# Shaping a minibinder for a bacterial CHP02436-containing protein

Our target was a bacterial CHP02436-containing protein: MKSDLPDRTFAFAERIVRFCMFLEQNGRVSTTLATQLLRSGTSVGANVEEAGASESRKDFIHKYAIACKEARESHYWLRLLAVSEVVPKDRLELLTSEANELIAILTTIIKKSRE

The binder's starting sequence, our first parent sequence, was: MSKEEKKKLILMLKRIIEEAVSDYNSSKESIEAAIAILKSFIKIIEYFGNEEAVKEFKKKLEELKEIKKKLQ

Every structure, and every verdict on whether a swap helped, hurt or preserved binding, came from computation rather than measurement.

## Along the binder's second helix

For the binder swaps F41T and F48R, weaker binding was computed. F41 had grazed target T42, while F48 had rested on target V17 and R18. The variant could not be placed reliably, but an arginine beside target R18 may have been repelled.

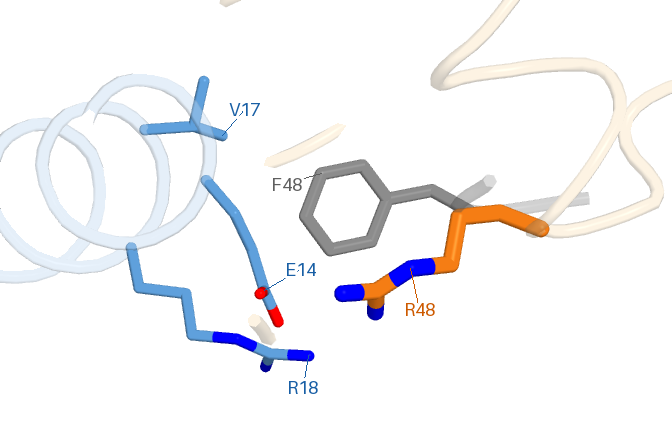
Here is F48R, overlaid on the parent's pose, with the old side chain gray, the new one orange, and target E14, V17 and R18 blue. These views use one predicted model apiece and draw its polar contacts as dashes; the text counts only contacts that most of the models share.

The bottom line on F41I with Y47L was poorer predicted binding. Two aromatic rings went, including the tyrosine that had hydrogen-bonded to target E14. The new pose was uncertain, so we could not say which loss mattered.

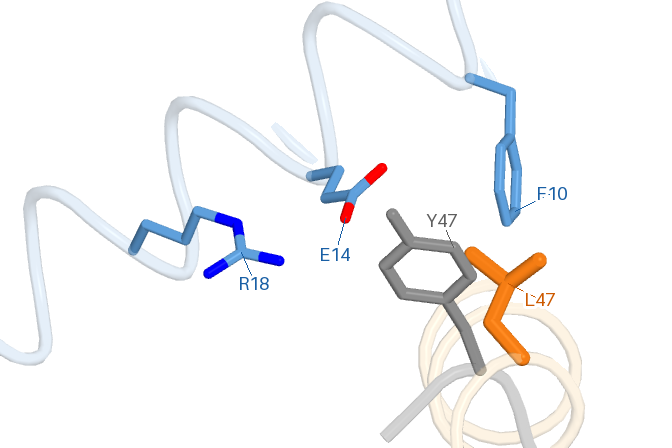
This is Y47L beside target F10, E14 and R18.

As far as binding went, S40A with F48I was predicted to be detrimental. S40 had touched target A46, and F48 had covered target V17 and R18. Isoleucine perhaps lacked the ring's reach, though there was no dependable pose to check.

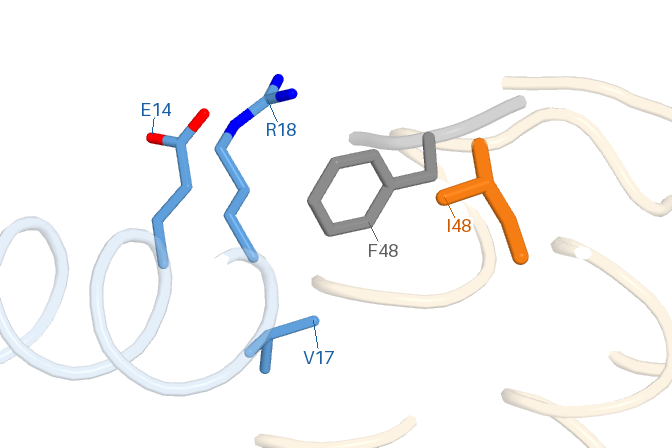
F48I appears with target E14, V17 and R18.

I44V with F48Y probably left the binder holding less tightly, according to the prediction. Valine shortened a side chain lying against target V17 and T42, and tyrosine added a hydroxyl near V17. Either could have disturbed hydrophobic packing, but the arrangement remained unresolved.

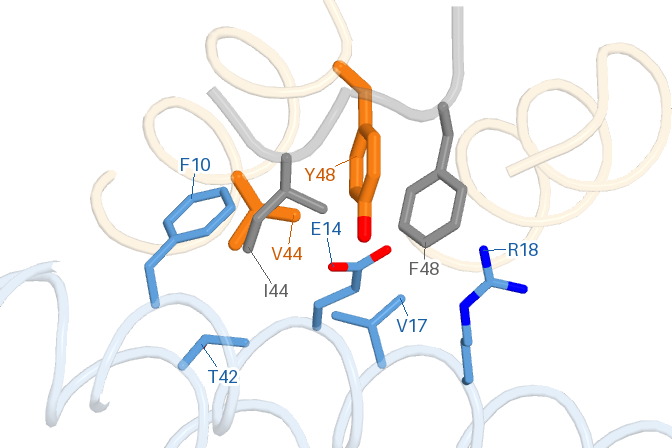
I44V and F48Y face target F10, E14, V17, R18 and T42.

K39R with K43F gave weaker computed binding. These binder lysines had formed salt bridges with target E50 and E49, respectively, and K43 had also touched target F10. No trustworthy pose emerged, although phenylalanine could not have kept the bridge to E49.

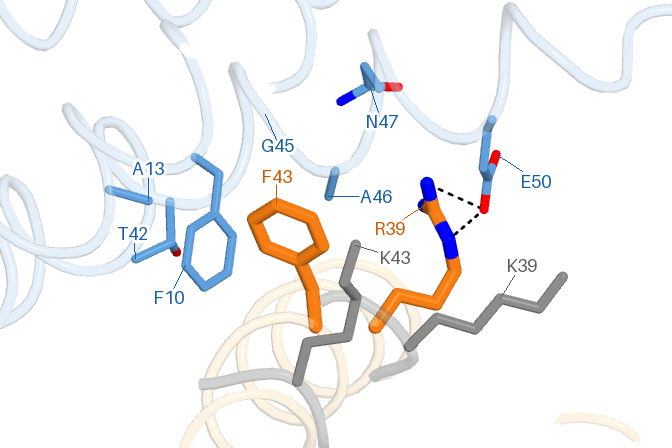
Here are K43F and K39R, with target residues including F10, A46 and E50.

## The first helix and its neighbor

The verdict on E5N with Y47L was essentially unaffected binding in the model. On the binder's first helix, N5 kept the hydrogen bond to target Q25. L47 gave up the hydrogen bond to target E14 but leaned on F10 and E14, suggesting that the hydroxyl was dispensable. Neither swap was kept.

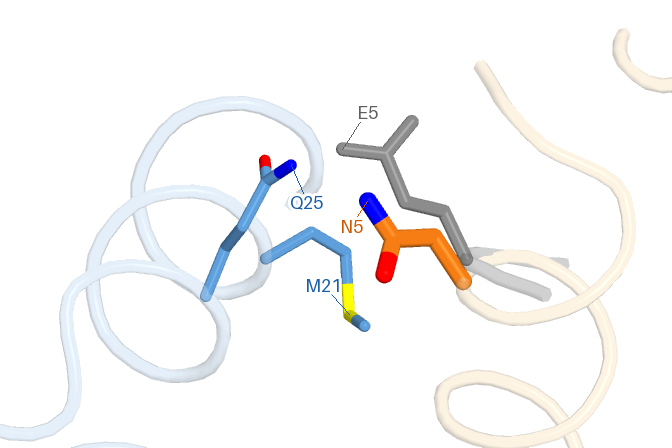
E5N is shown near target M21 and Q25.

For predicted binding, M1Y with K8Y was detrimental. M1, in the binder's opening loop, had touched target M21, and K8 had paired with target E24. Losing that salt bridge was a plausible cost, though the variant's placement was unclear.

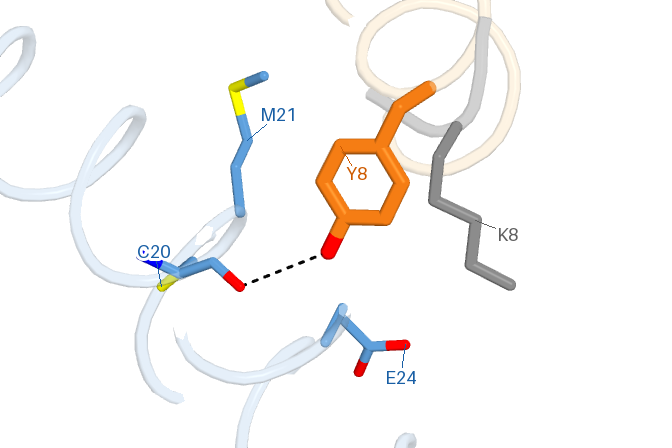
This view shows K8Y with target C20, M21 and E24.

I16L with F48L was expected to leave the binder holding about as tightly. The pose shifted, however: L16 met target T31 instead of T35, L38 and R39, and L48 found no lasting partner. New salt bridges, from binder E5 to target R18 and binder R15 to target E24, may have compensated. The parent sequence stayed.

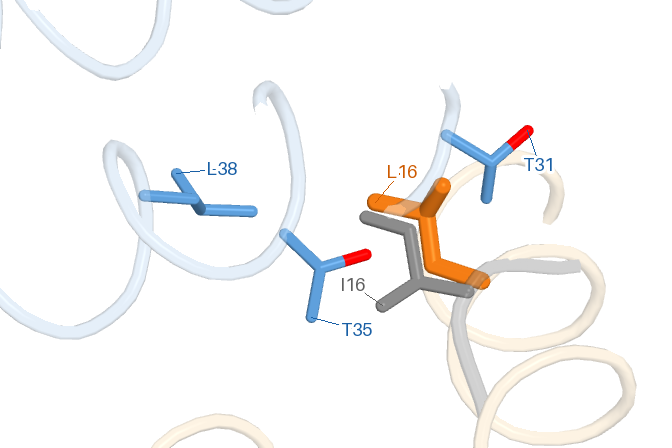
I16L appears by target T31, T35 and L38, with the old binder overlaid on the new pose.

For L13I with Y47F, computed binding was roughly unaltered. Binder position 13 let go of target L38, which binder F41 picked up. F47 lay against target F10 and E14, perhaps offsetting the lost hydrogen bond with packing. Neither swap went forward.

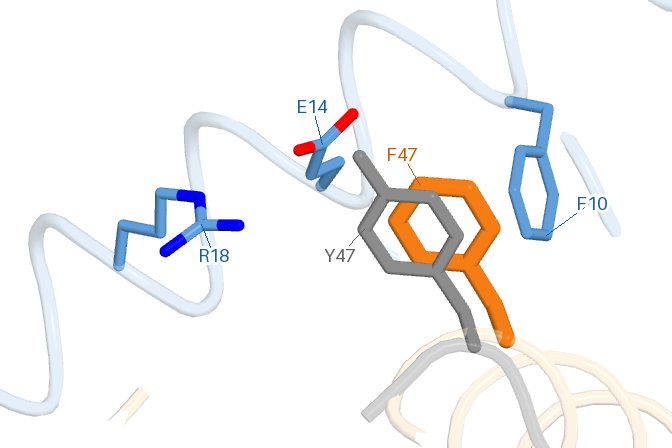
Here is Y47F among target F10, E14 and R18.

The upshot of M12L with F48Y was poorer predicted binding. Binder M12 had nestled among target M21, E24, A34, T35 and L38, where flexible methionine might fit better than branched leucine. But the pose was doubtful, and F48Y had appeared in an earlier setback too.

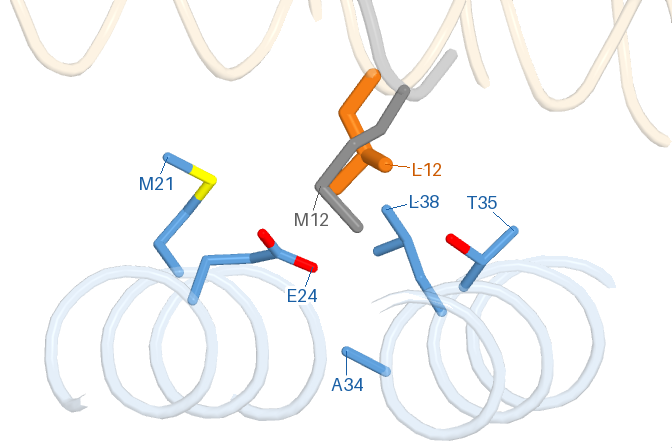
M12L is drawn with target M21, E24, A34, T35 and L38.

As for M1F with L13P, the modelled effect on binding was severely detrimental. The old residues had touched target M21 and L38, respectively. No reliable complex emerged; proline, which cannot donate a backbone hydrogen bond, may have disrupted the binder's first helix.

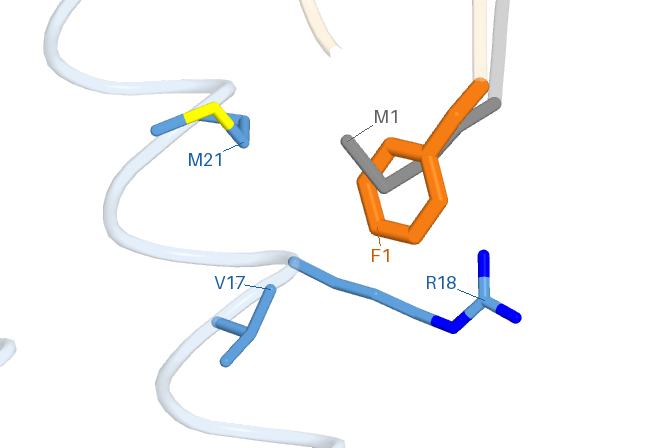
M1F, overlaid on the parent's pose, sits by target V17, R18 and M21.

R15Q with I16Q probably loosened binding, the calculation said. R15 had only brushed target T31, whereas I16 had lain against target T35, L38 and R39. Polar glutamine may have suited that packing site poorly, though its own contacts could not be established.

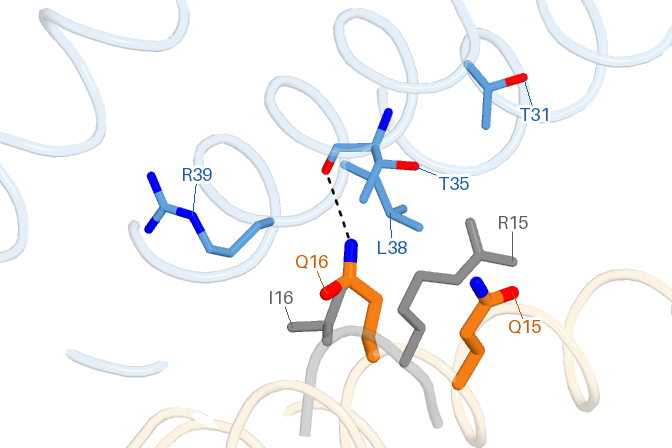
I16Q and R15Q appear with target T31, T35, L38 and R39.

For L13I with R15K, much tighter binding was computed. The old side chains had touched target L38 and, faintly, T31, yet neither new one held a consistent contact. Elsewhere, binder E5 gained packing against target M21, and binder I37 against target T42 and S43. The helices may have settled differently, but the swapped residues' own contacts did not explain the gain. Both swaps entered the parent sequence.

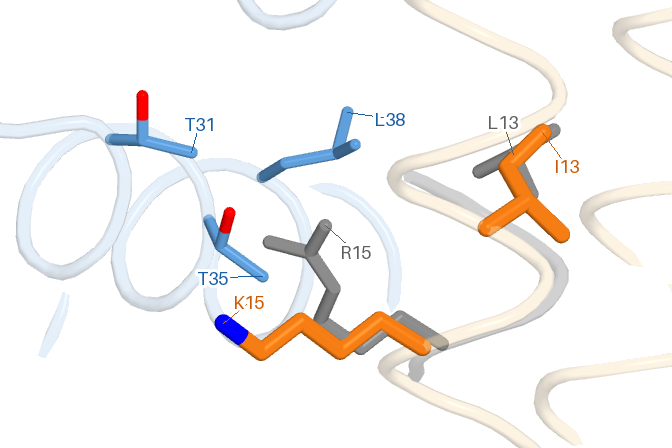
Here are L13I and R15K, with target T31, T35 and L38.

## The second helix's packing face

The bottom line on S40V with I44L was greatly improved predicted binding over that new parent. V40 kept serine's contact with target A46, offering a more hydrophobic surface. Binder position 44 moved from target F10, V17 and T42 to F10, A13 and E14. Binder I37 also reached target R39, and binder F48 reached target E14. Better nonpolar fit was a likely reason, and the pair was carried forward together.

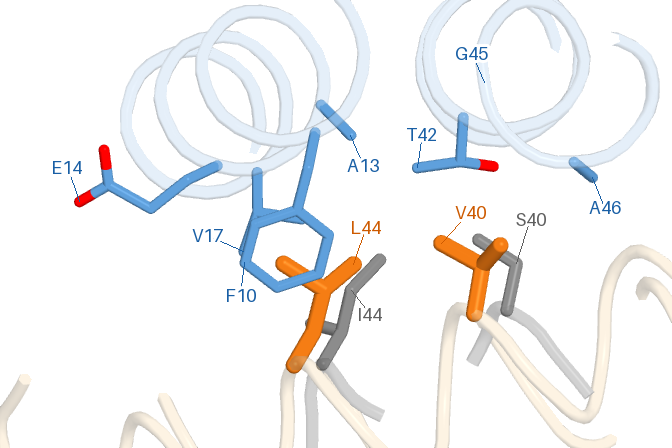
I44L and S40V face target residues including F10, A13, E14 and A46.

As far as modelled binding went, I37L with F48K was strongly detrimental. L37 traded target R39 for T42 while keeping S43. K48 replaced a ring resting on target E14, V17 and R18 with a positive charge close to R18, so repulsion and lost packing were the likely causes. The parent sequence was unchanged.

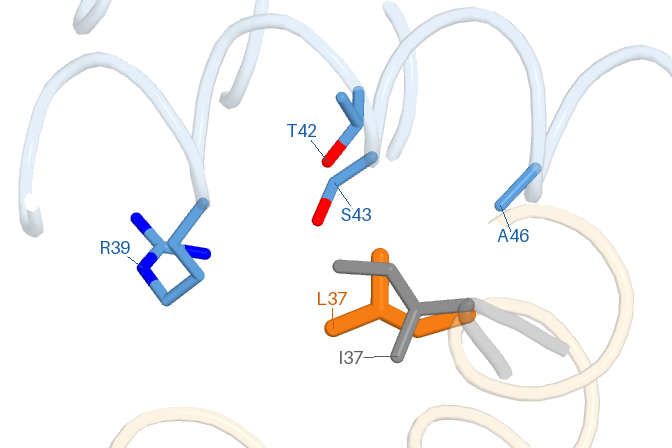
I37L is shown with target R39, T42 and S43.

I37L with V40F probably left the binder holding more tightly, by prediction. L37 again met target T42 and S43. Where V40 had touched only target A46, F40 spread across F10, A13, T42, G45, A46 and E49, although some neighboring contacts were lost. Small alanines and glycine plausibly left room for a ring. Since I37L was shared with the previous variant, their difference pointed to the partner swaps. Both I37L and V40F were kept.

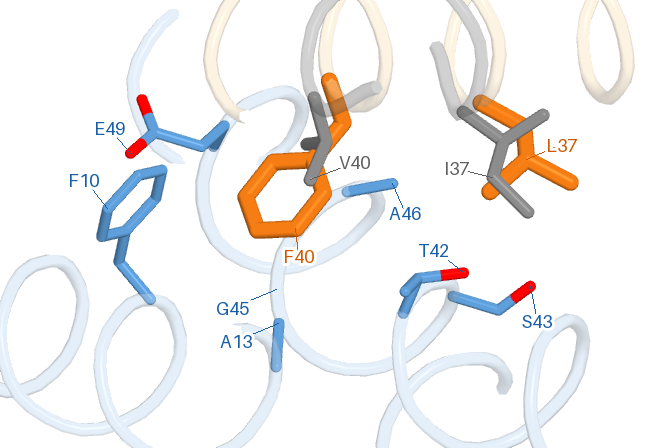
V40F and I37L appear with target F10, A13, T42, S43, G45, A46 and E49.

## The whole interface

The best design carried L13I, R15K, I37L, S40F and I44L, and was predicted to bind far better than the start: MSKEEKKKLILMIKKIIEEAVSDYNSSKESIEAAIALLKFFIKLIEYFGNEEAVKEFKKKLEELKEIKKKLQ

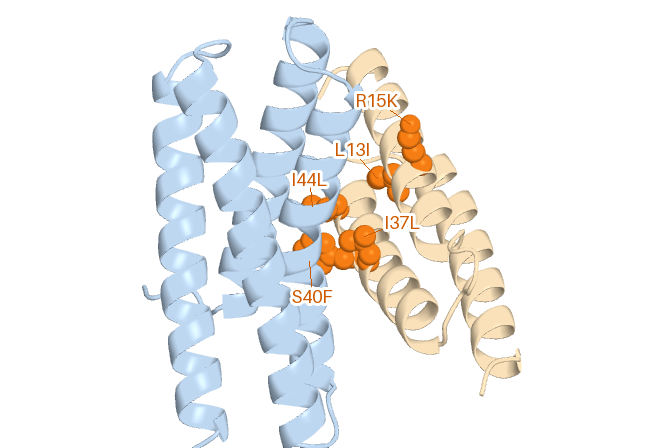
This is the final complex, with the target pale blue, the binder pale orange, and changed side chains as orange spheres.

So what did this target want? The predictions favored a hydrophobic center with complementary charges around it. On the binder's first helix, nonpolar L9, M12 and I16 covered the surface around target M21 and L38. On the second, they favored an aromatic ring at 40 over target G45 and A46, flanked by leucines at 37 and 44. Binder K8, K39 and K43 paired with target E24, E50 and E49, respectively. Binder I13 and K15 were favored together, apparently indirectly, while positions 5 and 47 tolerated some change.

The predictions argued against a positive charge at binder position 48, where phenylalanine was never bettered, and against proline within the first helix, a polar residue at 16, or removing the charges at 8 and 43. Because the swaps always came in pairs, each of those warnings remained an inference.